Designing a nanobody against replication protein O

A tryptophan on a strand of replication protein O, from Enterobacteriaceae, stands out at this site, its broad aromatic ring surrounded by mostly basic neighbours. All structures here are computer models, and every effect on binding is predicted from them rather than measured.

Target sequence: MHQQQKKPEQKKPSLSCEQVVEVYHRVLPEAQSIRILTDKRRALIRTFWQKAGKVTQQLDGHKFTLSDWESYLSYIATNCRWMLENRPDQRTGRTWRRKALEYFLNVDVYAKTREGACDDL

Starting nanobody: DVQLVESGGGLVQPGGSLRLSCAYSGSIFSDFFMDWYRQAPGKERELVAGITLADPDYADSTNYADSVKGRFTISRDSAKNTVYLQMNSLKPEDTAVYYCNAEIPGPRGARDYWGQGTQVTVSS

That tryptophan is the target's W96, and the starting binder meets it with F33 from CDR1 and E103, P105 and A110 from CDR3. Around it, binder D31, D35 and D112 form salt bridges with target K99, R94 and R91, respectively. Every edit is made in the binder, and each mutant is compared with the parent sequence, meaning the best design so far.

With P105→D, predicted binding is much stronger. Proline rests against target W82 and W96. Aspartate keeps both contacts and adds salt bridges to target R87 and K99, which probably outweigh the loss of a backbone hydrogen bond from binder G106 to that same arginine. D105 enters the parent sequence.

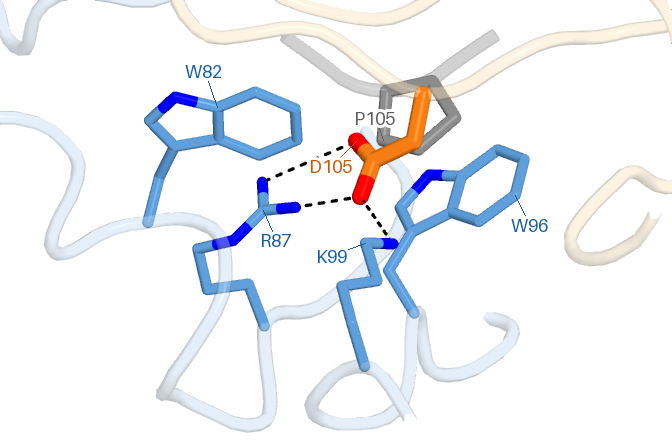
P105→D, with the old side chain in gray, the new one in orange, and target W82, R87, W96 and K99 in blue. Here and below, any dashes link polar atoms that lie close in one sampled model; the description keeps to bonds found in a majority of the models.

The mutant F33→W + E103→D + D105→P + R111→Y is strongly disfavored by the calculation. Proline gives up the bridges to target R87 and K99, the shorter acid at 103 no longer reaches target R94, and W33 loses touch with target D89. Y111 removes a positive charge near target K112, but any relief seems too small to compensate.

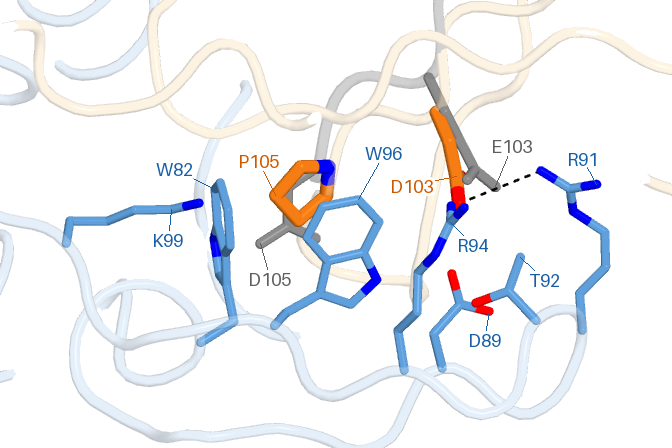
E103→D + D105→P among target W82, D89, R91, R94, W96 and K99.

For F29→L + Y58→I + G106→I, the modelled interaction gets much weaker. L29 gains contact with target D108 and K112, but I58 loses the tyrosine's contact with target R97, and I106 finds no steady partner. A branched residue may restrict a CDR3 bend that glycine allows, though the edits cannot be separated.

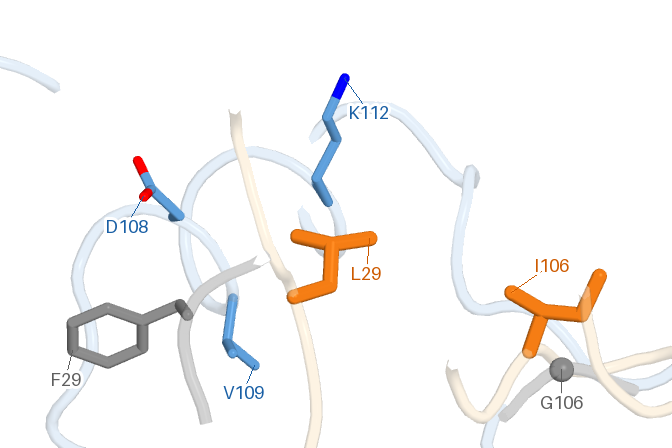
F29→L + G106→I with target D108, V109 and K112, the old binder superimposed on the new pose.

S30→N + P56→A + E103→L + D105→P is predicted to be harmful. Leucine lies against target R91 and W96 but cannot form the glutamate's salt bridges, and proline again removes those at 105. Binder N30 and A56 only graze the target, so lost charge pairing is a likely cause.

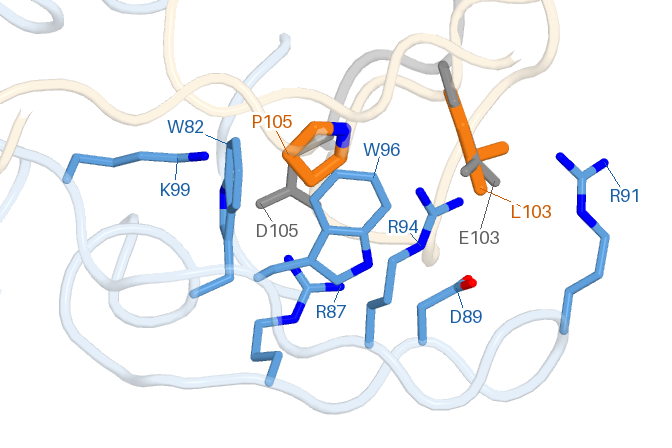
D105→P + E103→L beside target W82, R87, D89, R91, R94, W96 and K99.

Predicted binding is much weaker for F29→Y + F33→W + P56→A + D105→P. Y29 settles against target N106, while positions 33 and 56 lose target D89 and E102, respectively. The return to proline is the leading suspect, because that exchange has already been examined alone.

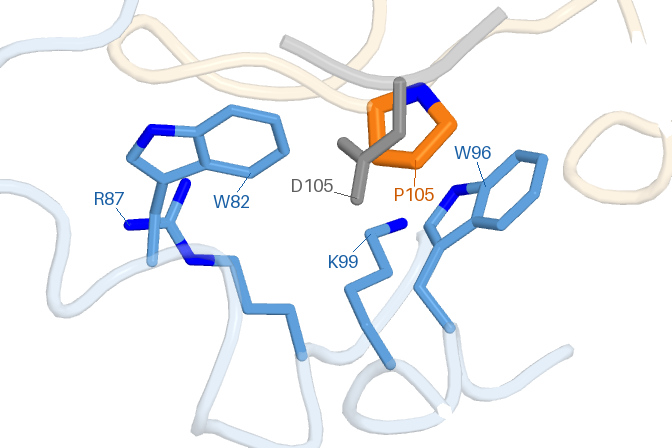
D105→P with target W82, R87, W96 and K99.

The single edit D112→Q is predicted to be harmless, though it brings no gain. The CDR3 aspartate forms a salt bridge with target R91, whereas neutral glutamine simply lies against it. This charge pair appears dispensable, perhaps because binder E103 also pairs with that arginine. The parent sequence keeps D112.

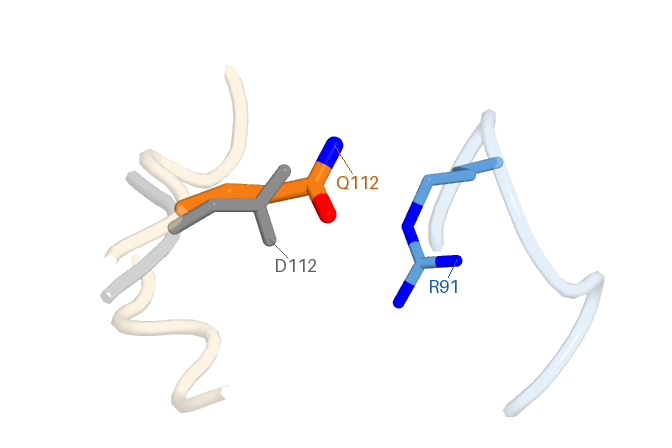
D112→Q next to target R91.

The calculation strongly disfavors A110→D. Alanine's methyl group touches target W96, while aspartate makes no steady contact, and binder D31 also loses its bridge to target K99. A carboxylate is costly to strip of water and is probably a poor substitute for a small nonpolar group beside this ring.

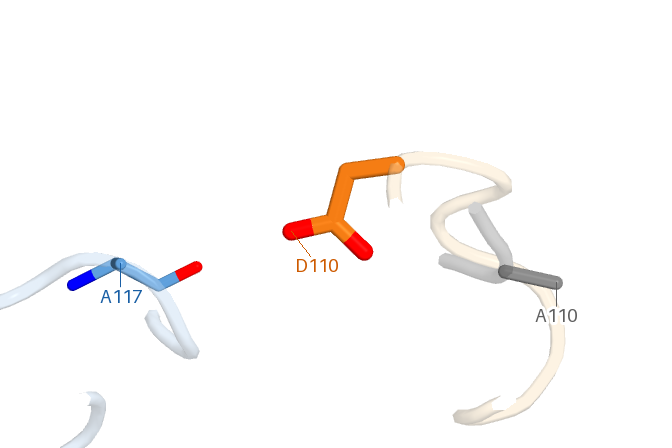
A110→D with target A117, the old binder superimposed on the new pose.

With F33→Q + E103→M + A110→W, predicted binding is much weaker. Q33 hydrogen-bonds to target R94, but methionine forfeits the salt bridges to target R91 and R94. The bulky W110 contacts target R91 instead of W96. Each edit alters a residue touching the target tryptophan, and any could contribute.

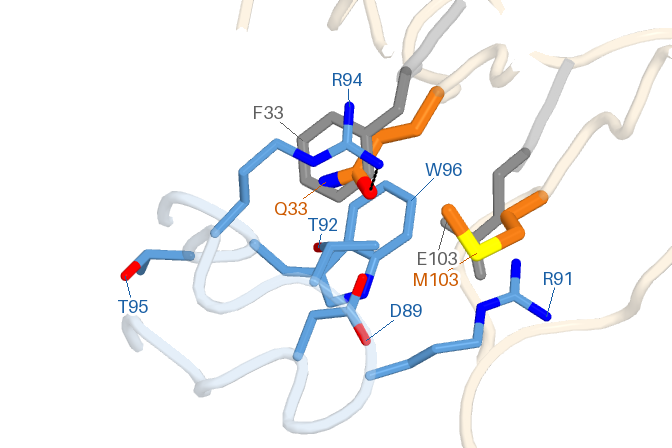
E103→M + F33→Q among target D89, R91, T92, R94, T95 and W96.

The modelled interaction gets weaker with A110→V. Valine still touches target W96, but binder Y58 loses contact with target R97, and D105 sits less closely against target K99. The extra bulk may shift the binder. Together with the aspartate and tryptophan mutants, this suggests that position 110 suits something both small and nonpolar.

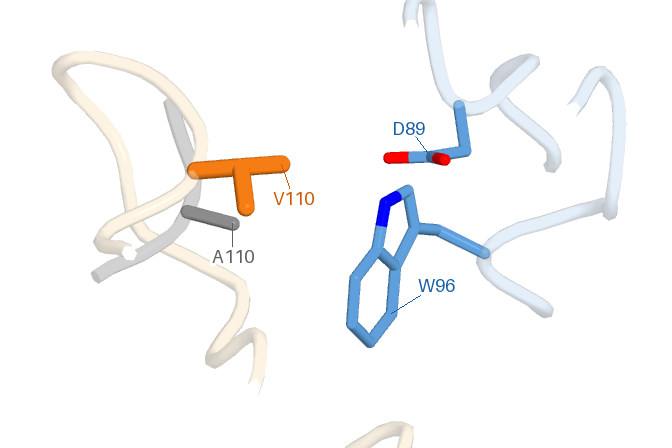
A110→V beside target D89 and W96.

S27→N leaves predicted binding about the same. The CDR1 serine hydrogen-bonds to target D108, whereas asparagine merely brushes target N106. That bond seems to contribute little, as is common when water can replace a polar partner. The parent sequence keeps S27.

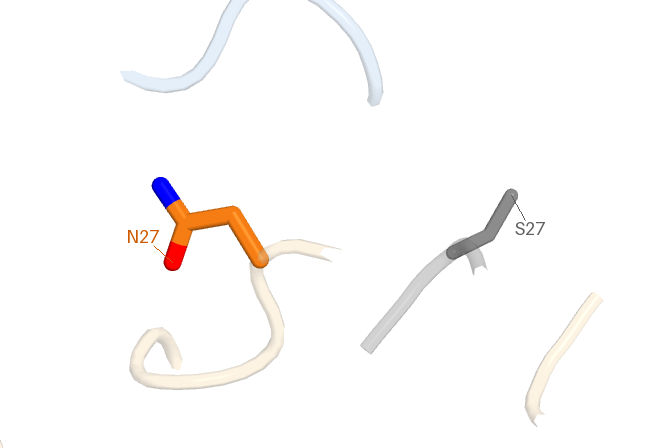
S27→N, the old binder superimposed on the new pose, with no target residue near enough to draw.

D105→E is disfavored by the calculation. Glutamate retains the bridges to target R87 and K99 and the contacts with both target tryptophans, but it fits less snugly against the lysine, and CDR2 contacts with target Q32 and R97 disappear. Since the charge is unchanged, side-chain length appears to matter too.

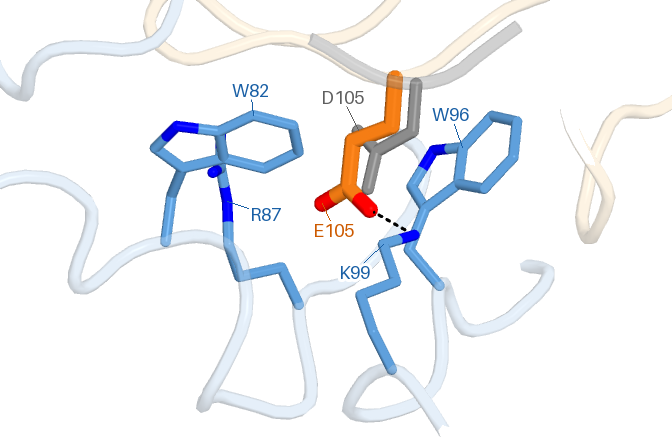
D105→E with target W82, R87, W96 and K99.

The mutant S30→N + L53→F + E103→R is predicted to be helpful. Glutamate at 103 bridges target R91 and R94 but sits near the like charge of target D89. Arginine pairs with that aspartate instead, at the price of lying near target R91. N30 makes only glancing contact and F53 no steady contact, so the charge reversal is the plausible explanation, although it is not isolated. All three edits join the parent sequence.

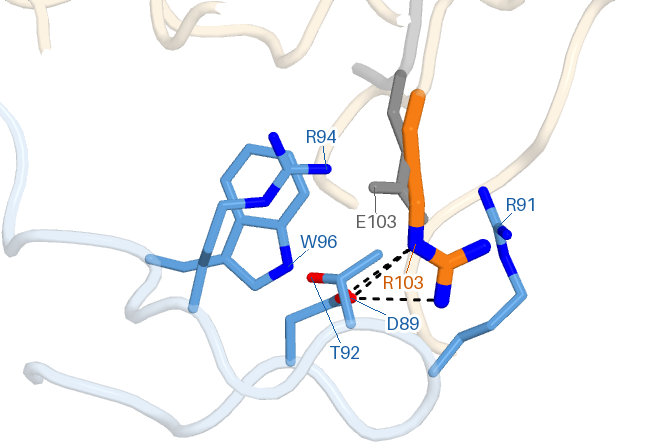
E103→R among target D89, R91, T92, R94 and W96.

Predicted binding is weaker with F29→Y + F33→W + D55→F + D105→P. The aromatics add contact: Y29 with target D108, V109 and K112, W33 with target T95, and F55 with target E102. These gains apparently fail to repay the salt bridges lost at 105.

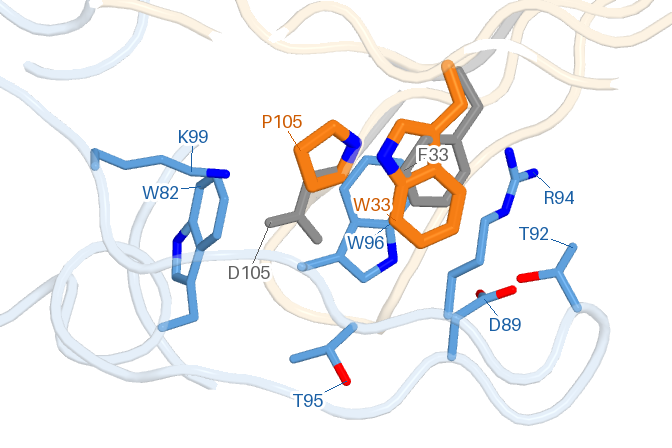
F33→W + D105→P beside target W82, D89, R94, T95, W96 and K99.

For N30→S + F33→W + R103→E + D105→P, the modelled interaction gets much weaker. Glutamate recovers its bridges to target R91 and R94 but again faces target D89, which W33 no longer touches. Proline keeps only its contact with target W96. The reversals at 103 and 105 may compound each other.

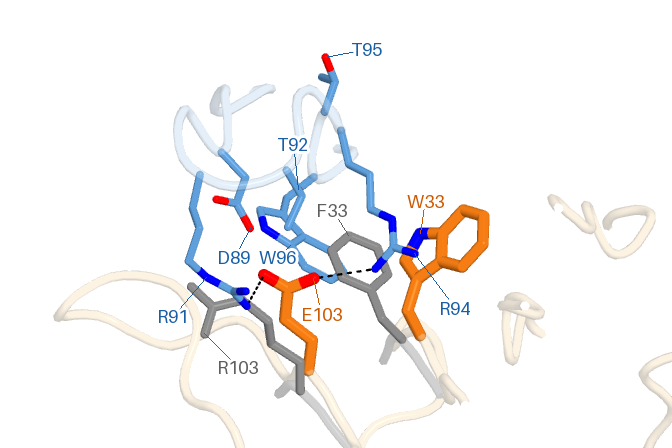
R103→E + F33→W with target D89, R91, T92, R94, T95 and W96.

G50→F + Y58→F + G106→R is predicted to be very harmful. F50 gains contact with target R94, while position 58, without its hydroxyl, loses target Q32. R106 only skims target W82. These contacts hardly explain so large an effect, though replacing the glycines might strain the loops.

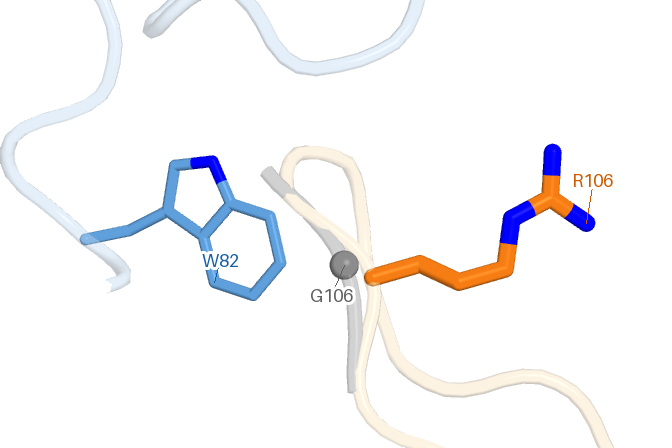
G106→R next to target W82.

The calculation favors A54→E + D55→L + P56→A + R111→Y. In CDR2, E54 forms a new salt bridge with target R97, and D57 switches to that arginine from target R41. L55 removes an acid near target E102 and leans on target Y103, while A56 nestles against target A100, E102 and Y103. Binder N30 gains a hydrogen bond to the same tyrosine. Y111 has no steady partner, so the benefit probably comes from the CDR2 edits as a group. All four edits are carried forward.

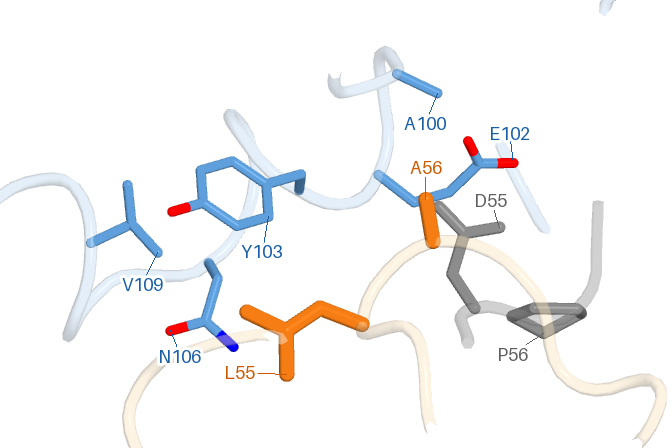
D55→L + P56→A with target A100, E102, Y103, N106 and V109, the old binder superimposed on the new pose.

With F33→W + L55→D + Y58→F + G106→S, predicted binding is weaker. W33 spreads onto target T92 and T95, and S106 changes little in its contacts. However, position 55 loses target Y103, position 58 loses target K40, A56 leaves target A100 and E102, and D57 no longer bridges target R97. Loosening of CDR2 is the likely cost, and none of these edits is kept.

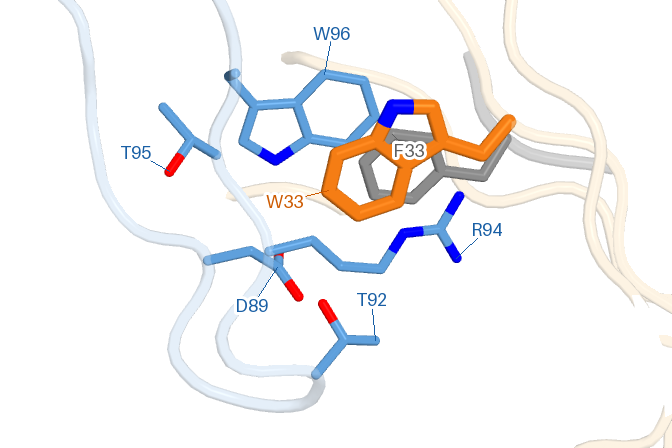
F33→W among target D89, T92, R94, T95 and W96.

The best design overall carries S30→N + L53→F + A54→E + D55→L + P56→A + E103→R + P105→D + R111→Y. Its predicted binding is much stronger than that of the starting nanobody, and its interface is modelled with confidence.

Final sequence: DVQLVESGGGLVQPGGSLRLSCAYSGSIFNDFFMDWYRQAPGKERELVAGITFELADYADSTNYADSVKGRFTISRDSAKNTVYLQMNSLKPEDTAVYYCNARIDGPRGAYDYWGQGTQVTVSS

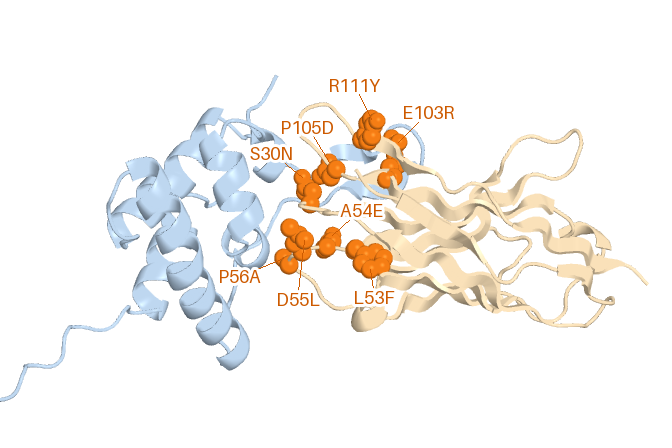
The whole final complex, with the target in pale blue, the binder in pale orange and the side chains that differ from the start as orange spheres.

Against this target, the predictions most clearly favor aspartate at binder position 105, where a short acid reaches target R87 and K99 while touching target W82 and W96. They also favor a small, nonpolar alanine at 110, against the latter ring. Both preferences rest on single edits. Binder D31, F33 and D35 complete this region through target K99, W96 and R94.

On the less direct evidence of combined edits, the predictions favor arginine at binder position 103, facing target D89, and a CDR2 that offers acids at 54 and 57 to target R97 and nonpolar residues at 55 and 56 to target Y103. Binder positions 27 and 112 tolerate the amides tried there.

The calculation argues against proline or glutamate at 105 and against bulk or an acid at 110. Every mutant replacing binder F33, Y58 or G106 is also disfavored, though always alongside other edits. In these models, extra aromatic contact does not make up for losing a well-placed charge.